A minibinder for a Daphnia Reelin domain-containing protein

Our starting design is a helical minibinder of 92 residues, which lays two helices and its C-terminal loop against a Reelin domain-containing protein from Daphnia. All structures and binding effects here come from computation, not from measurement.

The target: MYCKNLYTCAVLGALLLVLAPIHRVNGEEEGAPPEACATMTPGHPFDPQLLSSAPFKTEIPAGNSVPMGDTVRIELRAQNSLIPFKGFLVMAFDVNDDTKPIGTFKLPSDGKVIDCLQGVGNAATHQWKDDKKLVTIDWIPPTSEYTGTAIFRTTYVHNISTFWVKTESNTVSFVKESPVTTPQTPTTPSSASQSSSSMWAGLIAFSMLTLLMR

The starting design: DEEEQYKVRKAFLEEFFKKNKIDLEAEDLLDELESEKEYKKLKTFEDKQKFFFKFLVEKFPDKDPDDLWDLFKKALKKLGLGEKYFSKFSWP

Computed backbone of the complex, before any changes:
């Protein structure tokens, strides 16, 4: 009966050895080092491209205004599907005090979160140099009461010779929410009325459209 | 330091020519590089290395720039100089 316990211990020992080498291989990450935070510039032996030529945009699907306390989703997107990016570094700034990064990032769809300039979780970067066309990231404002205007700056790397430093998103302002933040009327009444009639008017419009076109 | 940096560039070019089956001598290309007026003005390793890579991209436009970078890192490791120079050239 003691031989079964000895075999169990040997199996557990072997499993730990297998996991240790895998962990060391995965421990070599390629993302931006914290030393890059101040300049947001990769240490490549090339000059950055002109910002006007950047084929990548940092987009805010919610637009330029969100309720106070909201998490902001950003999208790092290749504008041309033939031109991916391999690396990125993104930080958020208040437009009125843009010398330090603000807020915190949640884990990107592809990448990792790092600590920049003595902050915590205030930058997002790639983890691997795989080709990327879209990375989605959620950003949390610095406080639940933040009412400033934020901008995202993203450095994109296509390859060692081709990169764009500090491309800018549109701004996003945090506003106190009112009981009615947007009019409900322009999204539903008039467009829905005509759209609803088009299904049943598919039979009636078939007859009427042929008369009108002829 | 200049001797060491020259050895780094030479070792890199030998790996680059071998991988890409280029029938050139590393010394001949380095002589061409060192004849460039703008290259001779440069003083730091970083500026010279930046010029050298731009020179190679222009000289070999059909080669992947990331291959140049990977082979440069390999040459540094072969010479035991990785820690001395890699901190200047980080993230993809």
């Amino acid at each position: 009966m003691y031989c079964k316990n000895l075999y169990t211990c040997a199996v557990l020992g072997a499993l730990l050895l297998v996991l240790a080498p895998i962990h060391r291989v995965n421990g070599e990450e390629e993302g931006a080092p914290p030393e890059a935070c101040a300049t947001m510039t990769p240490g490549h032996p090339f000059d950055p491209q002109l910002l006007s030529s950047a084929p990548f945009k940092t987009e805010i699907p919610a637009g330029n205004s969100v309720p106070m306390g909201d998490t902001v989703r950003i999208e790092l997107r290749a504008q041309n599907s033939l031109i991916p990016f391999k690396g990125f570094l993104v930080m958020a700034f208040d437009v009125n005090d843009d010398t330090k990064p603000i807020g915190t990032f949640k884990l990107p769809s592809d990448g990792k979160v790092i600590d920049c300039l003595q902050g915590v979780g205030n930058a997002a970067t790639h983890q691997w140099k795989d080709d990327k066309k879209l990375v989605t990231i959620d950003w949390i404002p610095p406080t639940s009461e933040y009412t400033g205007t934020a901008i995202f700056r993203t450095t994109y790397v296509h390859n060692i010779s081709t990169f764009w430093v500090k491309t800018e998103s549109n701004t996003v302002s945090f506003v106190k929410e009112s009981p009615v933040t947007t009019p409900q009327t322009p999204t539903t009444p008039s467009s829905a009325s005509q759209s609803s009639s088009s299904m049943w008017a598919g039979l009636i419009a078939f007859s009427m459209l042929t008369l009108l076109m002829r | 330091d200049e001797e060491e940096q020259y050895k780094v560039r030479k070792a890199f070019l030998e790996e680059f020519f071998k991988k890409n089956k280029i029938d050139l001598e590393a010394e001949d290309l380095l002589d061409e590089l060192e004849s460039e007026k703008e290259y001779k003005k440069l003083k730091t390793f970083e500026d010279k290395q930046k010029f050298f890579f731009k020179f190679l991209v222009e000289k070999f436009p059909d080669k992947d720039p990331d291959d140049l970078w990977d082979l440069f890192k390999k040459a540094l490791k072969k010479l035991g100089l990785g820690e001395k120079y890699f901190s200047k050239f980080s993230w993809p």

On the binder's fourth helix, K50, F53, K54 and V57 gather around target P45 and F46. On the fifth, D66 and D70 form salt bridges with target K86 and K129, while W69 rests on P45 and I160. In the terminal loop, W91 sits in a largely hydrophobic pocket that includes target P33, F88, L89 and V157.

1. We begin with F to K at position 89 of the binder, and predicted binding is greatly improved. The phenylalanine only grazes target G43, whereas the lysine makes a backbone-to-backbone hydrogen bond with it and lies against P33. Binder W91 and P92 also gain contacts, suggesting that the whole tail settles better. This candidate becomes the running best.

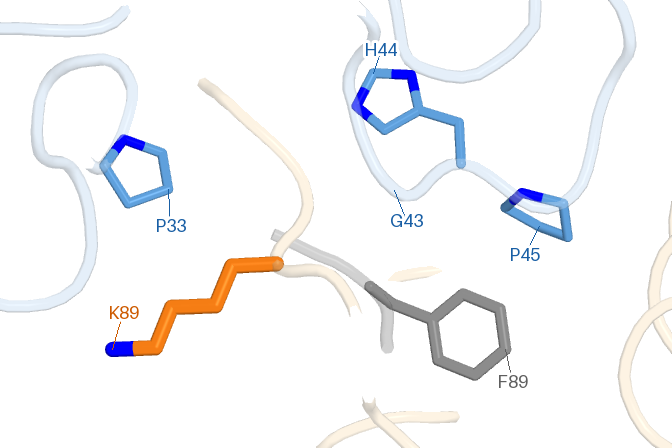
F to K at position 89 beside target P33, G43, H44 and P45, with the old side chain gray, the new one orange and target residues blue. In every panel, a dashed line is a polar contact in that particular model; the text follows the consensus of the predictions, so the two can differ.

2. Combining F to Y at position 53 with S to V at position 90 gives a candidate far inferior by the score. The valine meets target H44 and I160, but the tyrosine loses P45, keeping only F46. A hydroxyl may suit that nonpolar patch poorly, though either mutation could be responsible.

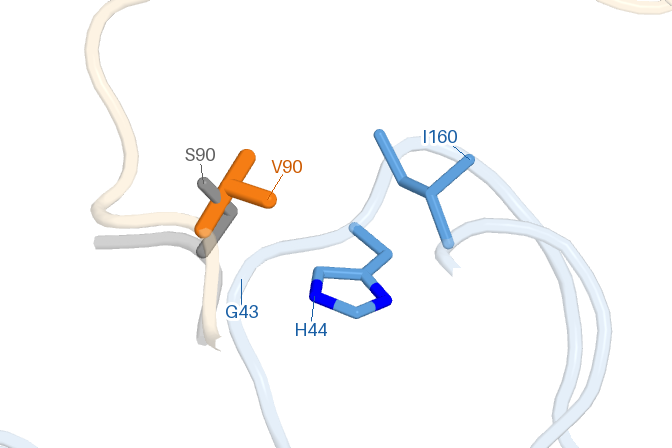
S to V at position 90, with target G43, H44 and I160.

3. Now take K to H at position 54, K to L at position 89 and W to V at position 91. The candidate underperforms badly in silico. H54 hydrogen-bonds to the backbone of target P45, but L89 loses the bond to G43, and the pose shifts. V91 lies outside the pocket, on target H44 and I160, probably too small to replace tryptophan.

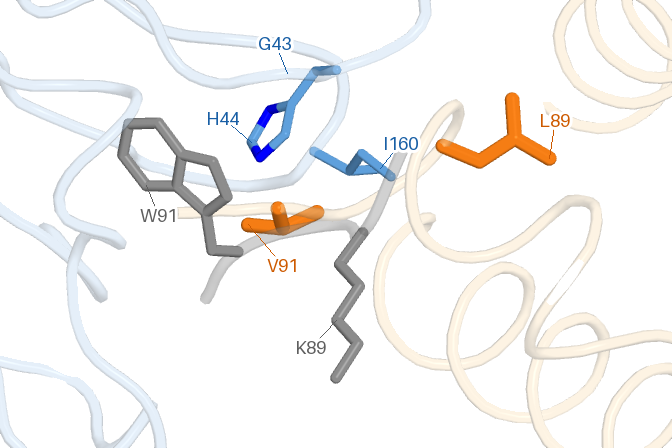
W to V at position 91 and K to L at position 89 near target G43, H44 and I160, with the old binder overlaid on the new pose.

4. With D to K at position 70, predicted binding is essentially unchanged. In the running best, D70 no longer holds a steady target contact, so there seems little to lose. The lysine puts a like charge near target K129 at no evident cost, and is not carried forward.

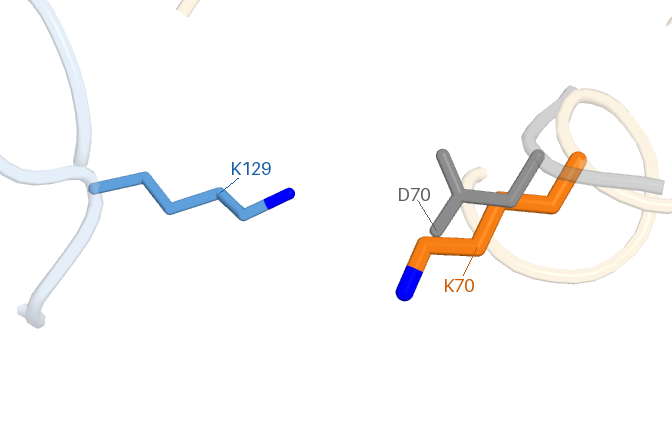
D to K at position 70, with target K129.

5. This candidate carries D to Q at position 66, W to I at position 91 and P to L at position 92, and is less likely to bind, by the model. Neutral Q66 gives up the salt bridge to target K86. I91 stays in the pocket but loses F88, while L92 trades G87 and H126 for N159. Lost charge and lost bulk may both contribute.

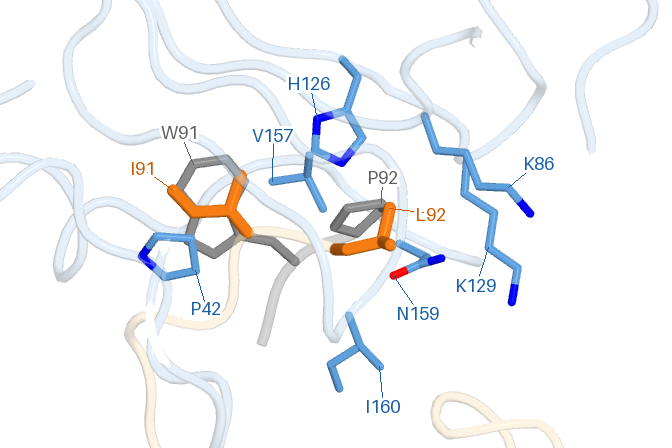
W to I at position 91 and P to L at position 92, among target P42, K86, H126, K129, V157 and N159.

6. On its own, W to F at position 91 sharply reduces predicted binding. Phenylalanine reaches much of the pocket but misses target P33 and F88, and the backbone hydrogen bond to H44 gives way to one with G43. Binder K89 loses its own bond to G43. Apparently the site needs the size of the indole, beyond simply an aromatic ring.

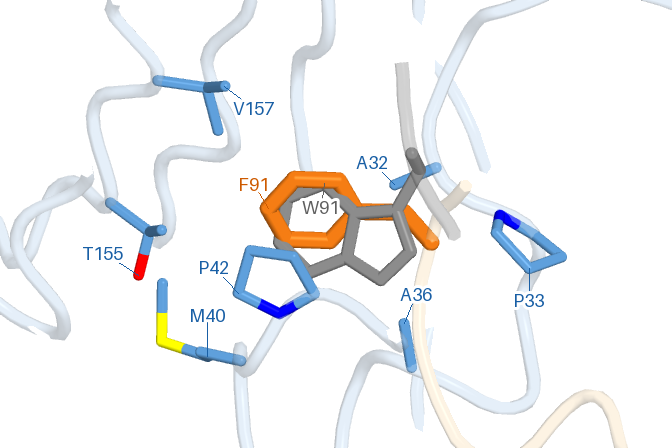
W to F at position 91 among target A32, P33, A36, P42 and V157, with the old binder overlaid on the new pose.

7. Next comes F to Y at position 72, which underperforms the running best in silico. Neither side chain steadily touches the target. Binder P92 loses its contact with target G87, but the contacts offer no clear explanation.

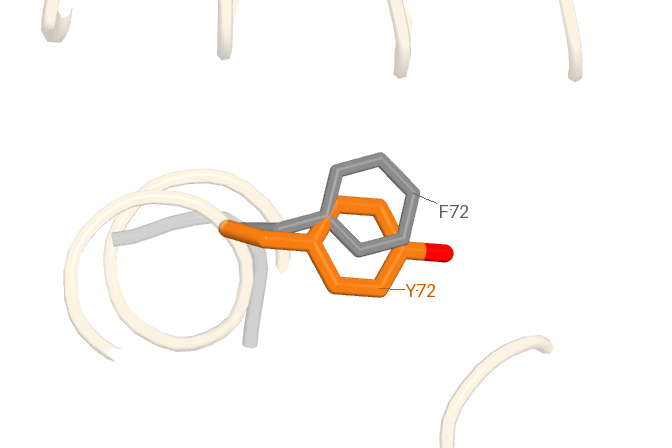
F to Y at position 72, with no target residue close enough to draw.

8. The same F to Y at position 72, joined by F to L at position 86, is superior by the score. Neither position holds a target contact, yet the tail rearranges: binder S87 meets target G43, and K88 and K89 meet E35, while contacts with P33, T41 and K86 in this loop drop away. Comparison with candidate 7 credits L86, at least alongside Y72, perhaps through reshaping the loop. Both mutations enter the running best.

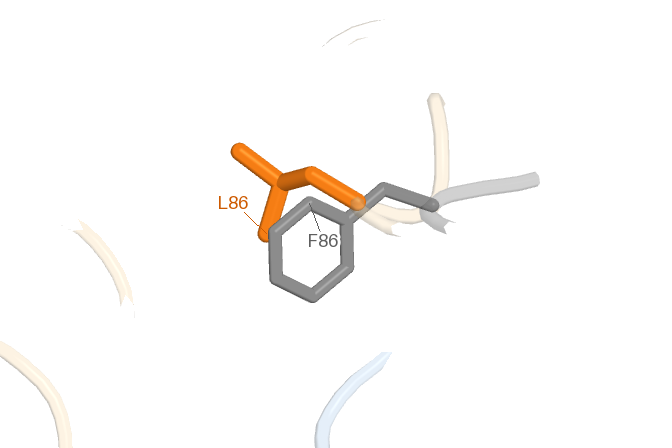
F to L at position 86, with no target residue near enough to show.

9. Pairing D to N at position 66 with W to S at position 69 makes binding far less likely, by the model. Beforehand, D66 pairs with target K86 and W69 covers P45 and I160. Afterward, the binder cannot be placed reliably. Removing a charge and a broad ring together plausibly unseats the fifth helix.

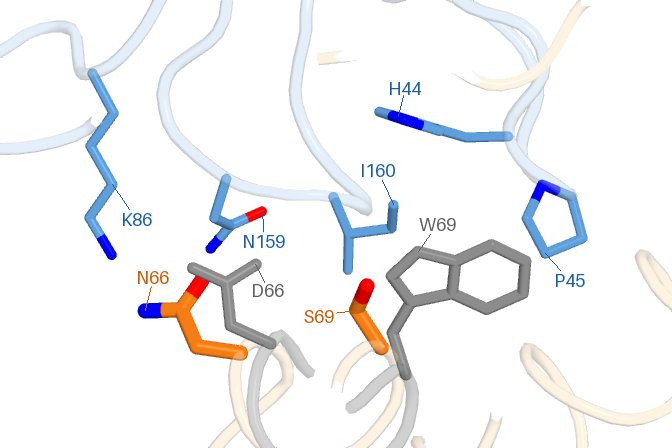
D to N at position 66 and W to S at position 69, laid onto the earlier pose beside target H44, P45, K86, N159 and I160.

10. After S to K at position 90, predicted binding is reduced. Serine only brushes the target, while lysine lies along T41, P42 and G43. However, binder S87 loses target G43 and binder K89 loses E35, so the longer side chain may gain its contacts at its neighbors' expense.

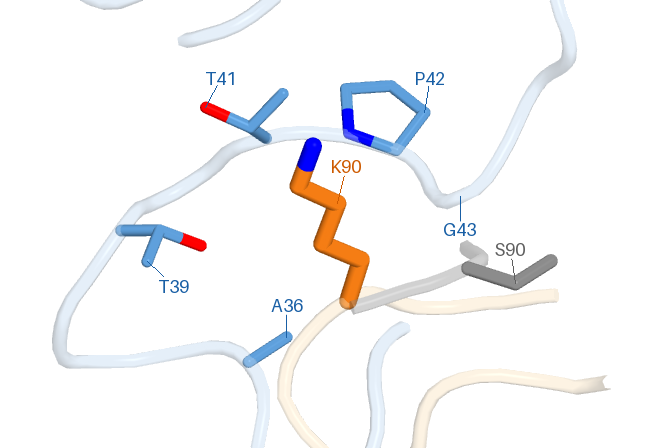
S to K at position 90 near target A36, T39, T41, P42 and G43, with the old binder overlaid on the new pose.

11. Here we have D to H at position 66 and W to Q at position 91, a pair far inferior by the score. No dependable pose emerges, so there are no new contacts to read. The likely costs are the charge that paired with target K86 and the ring that filled the hydrophobic pocket.

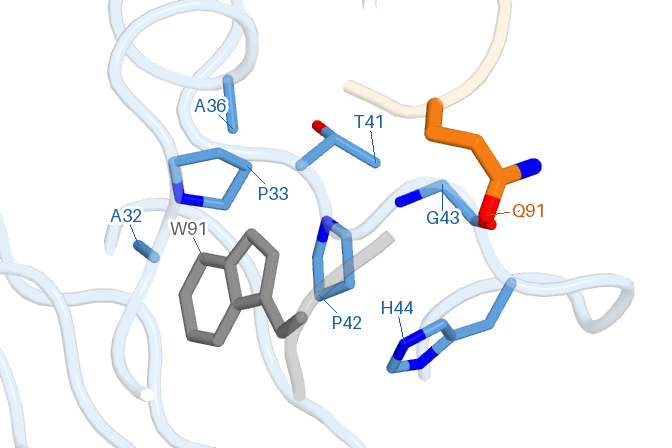
W to Q at position 91, laid onto the earlier pose among target A32, P33, A36, P42 and H44.

12. Consider K to Y at position 89, S to L at position 90 and P to Y at position 92. Together they outperform the running best in silico. Y89 keeps target E35 but loses the G43 bond, and L90 rests on E28 and H44. Y92 spreads over target K86, K129, N159 and I160 and makes backbone hydrogen bonds with E28 and G87, possibly helped by the backbone NH that proline lacks. Target E28 also gains a hydrogen bond from binder W69 and a salt bridge with K73. We cannot divide the credit, and all three mutations are carried forward.

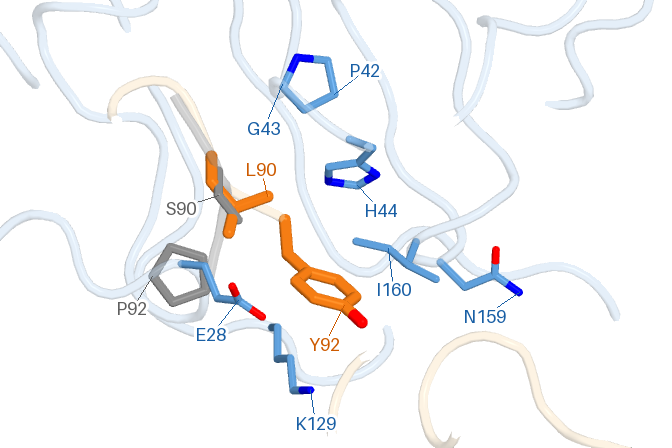
P to Y at position 92 and S to L at position 90 near target E28, H44, K129, N159 and I160, with the old binder overlaid on the new pose.

13. In the fourth helix, Q to F at position 49, K to T at position 50 and K to M at position 54 greatly reduce predicted binding. F49 touches target P45, and T50 and M54 touch F46, but the salt bridge to D47 is gone. The pose shifts, taking binder F53 off P45 and V57 off F46. Added hydrophobic surface seems a poor substitute for the original arrangement.

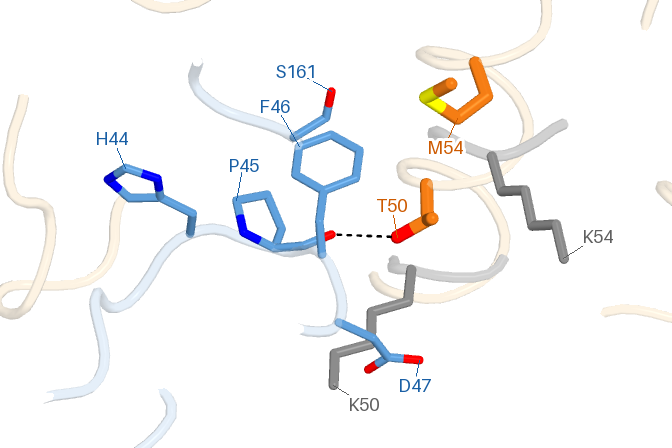
K to T at position 50 and K to M at position 54, with target H44, P45, F46, D47 and S161.

14. A candidate with D to F at position 66 and E to Q at position 83 is much less likely to bind, by the model. Its placement is uncertain. E83 has no steady target contact to lose, so suspicion falls on replacing D66, whose bonds to target K86 and the I160 backbone a phenyl ring cannot reproduce.

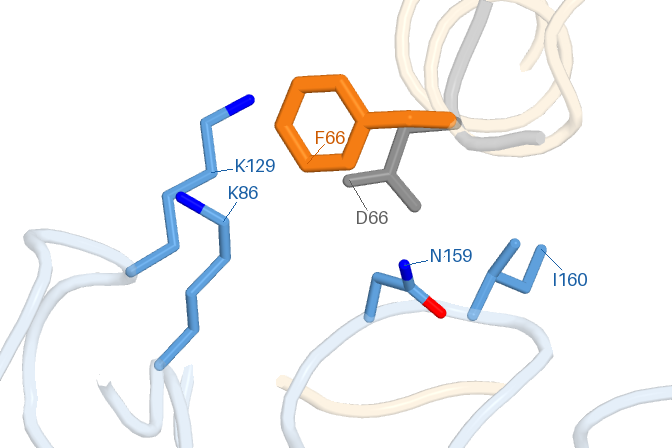
D to F at position 66, with target K86, K129, N159 and I160.

15. The single mutation W to L at position 69 underperforms heavily in silico. Leucine keeps target I160 but loses P45 and the hydrogen bond to E28. Target E28 also loses its salt bridge with binder K73 and its contact with L90. Tryptophan appears to organize this patch by offering both breadth and a hydrogen-bond donor.

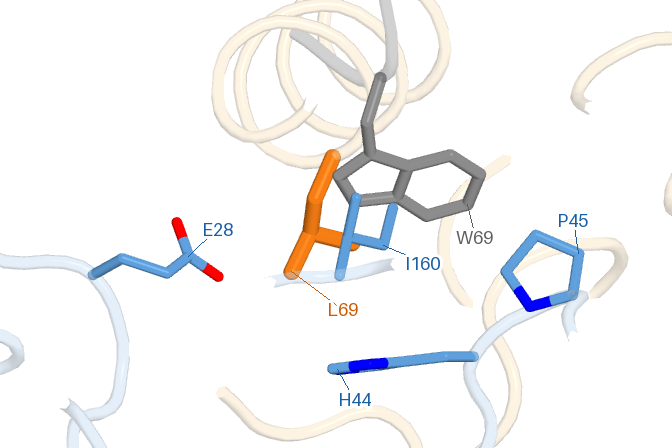
W to L at position 69, with target E28, H44, P45 and I160.

16. Changing P to M at position 65 is far inferior by the score. Proline sits against target S161, whereas methionine merely skims I160. Next door, binder D66 loses target N159 and its hydrogen bond to I160, which suggests that the rigid proline helps position it.

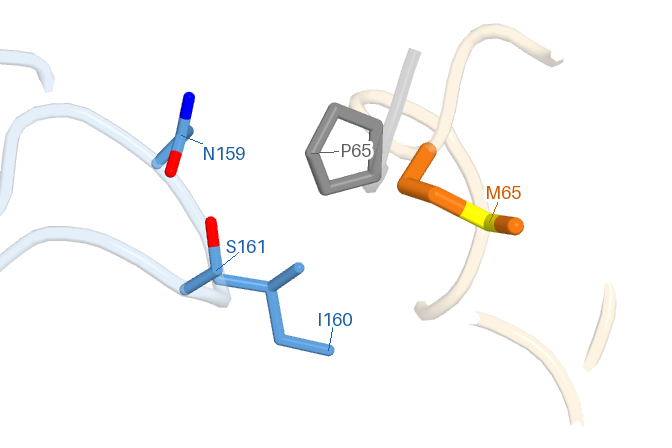
P to M at position 65, with target N159, I160 and S161.

17. With Y to K at position 89, L to D at position 90 and Y to I at position 92, predicted binding is reduced. K89 regains the backbone bond to target G43, but D90 makes only glancing contact and I92 lacks the tyrosine's backbone bonds. Binder W69 and K73 both release target E28, which the new aspartate may repel.

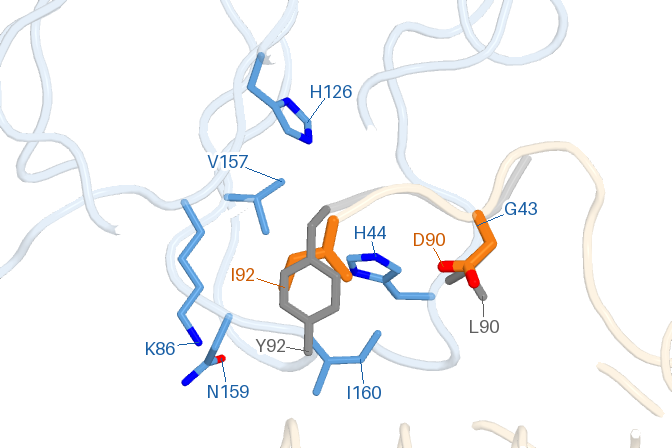
Y to I at position 92 and L to D at position 90, with target G43, H44, K86, V157 and N159.

The best design overall is candidate 12, which differs from the start by Y72, L86, Y89, L90 and Y92. Its interface is confidently modelled, and its predicted binding is greatly improved over the start.

Its sequence: DEEEQYKVRKAFLEEFFKKNKIDLEAEDLLDELESEKEYKKLKTFEDKQKFFFKFLVEKFPDKDPDDLWDLYKKALKKLGLGEKYLSKYLWY

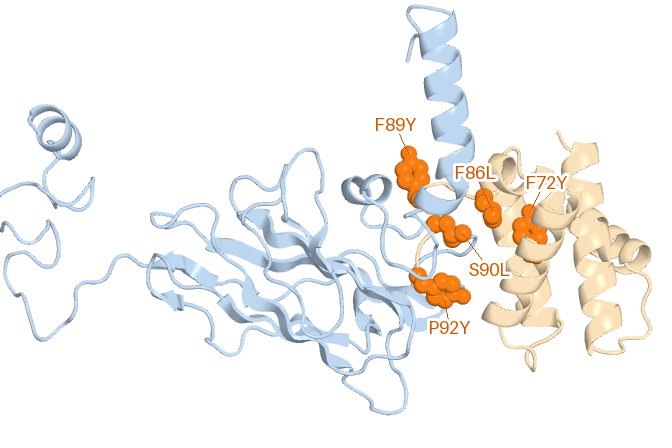
The final complex, with the target pale blue, the binder pale orange and side chains that differ from the start as orange spheres.

So what does this target want? The predictions favor tryptophan at binder position 91 to fill the hydrophobic pocket, tryptophan at 69 to span target P45, I160 and E28, and proline at 65. On the evidence of combined mutations, they also favor aspartate at 66 facing target K86, lysine at 50 facing D47, and phenylalanine at 53 over P45 and F46. In the tail, they prefer L86 with Y89, L90 and Y92 as a set, an arrangement in which binder K73 pairs with target E28. Position 70 tolerates a charge reversal where tested. The things to avoid are shrinking either tryptophan, removing the charges at 50 and 66, and probably placing a charge at 90.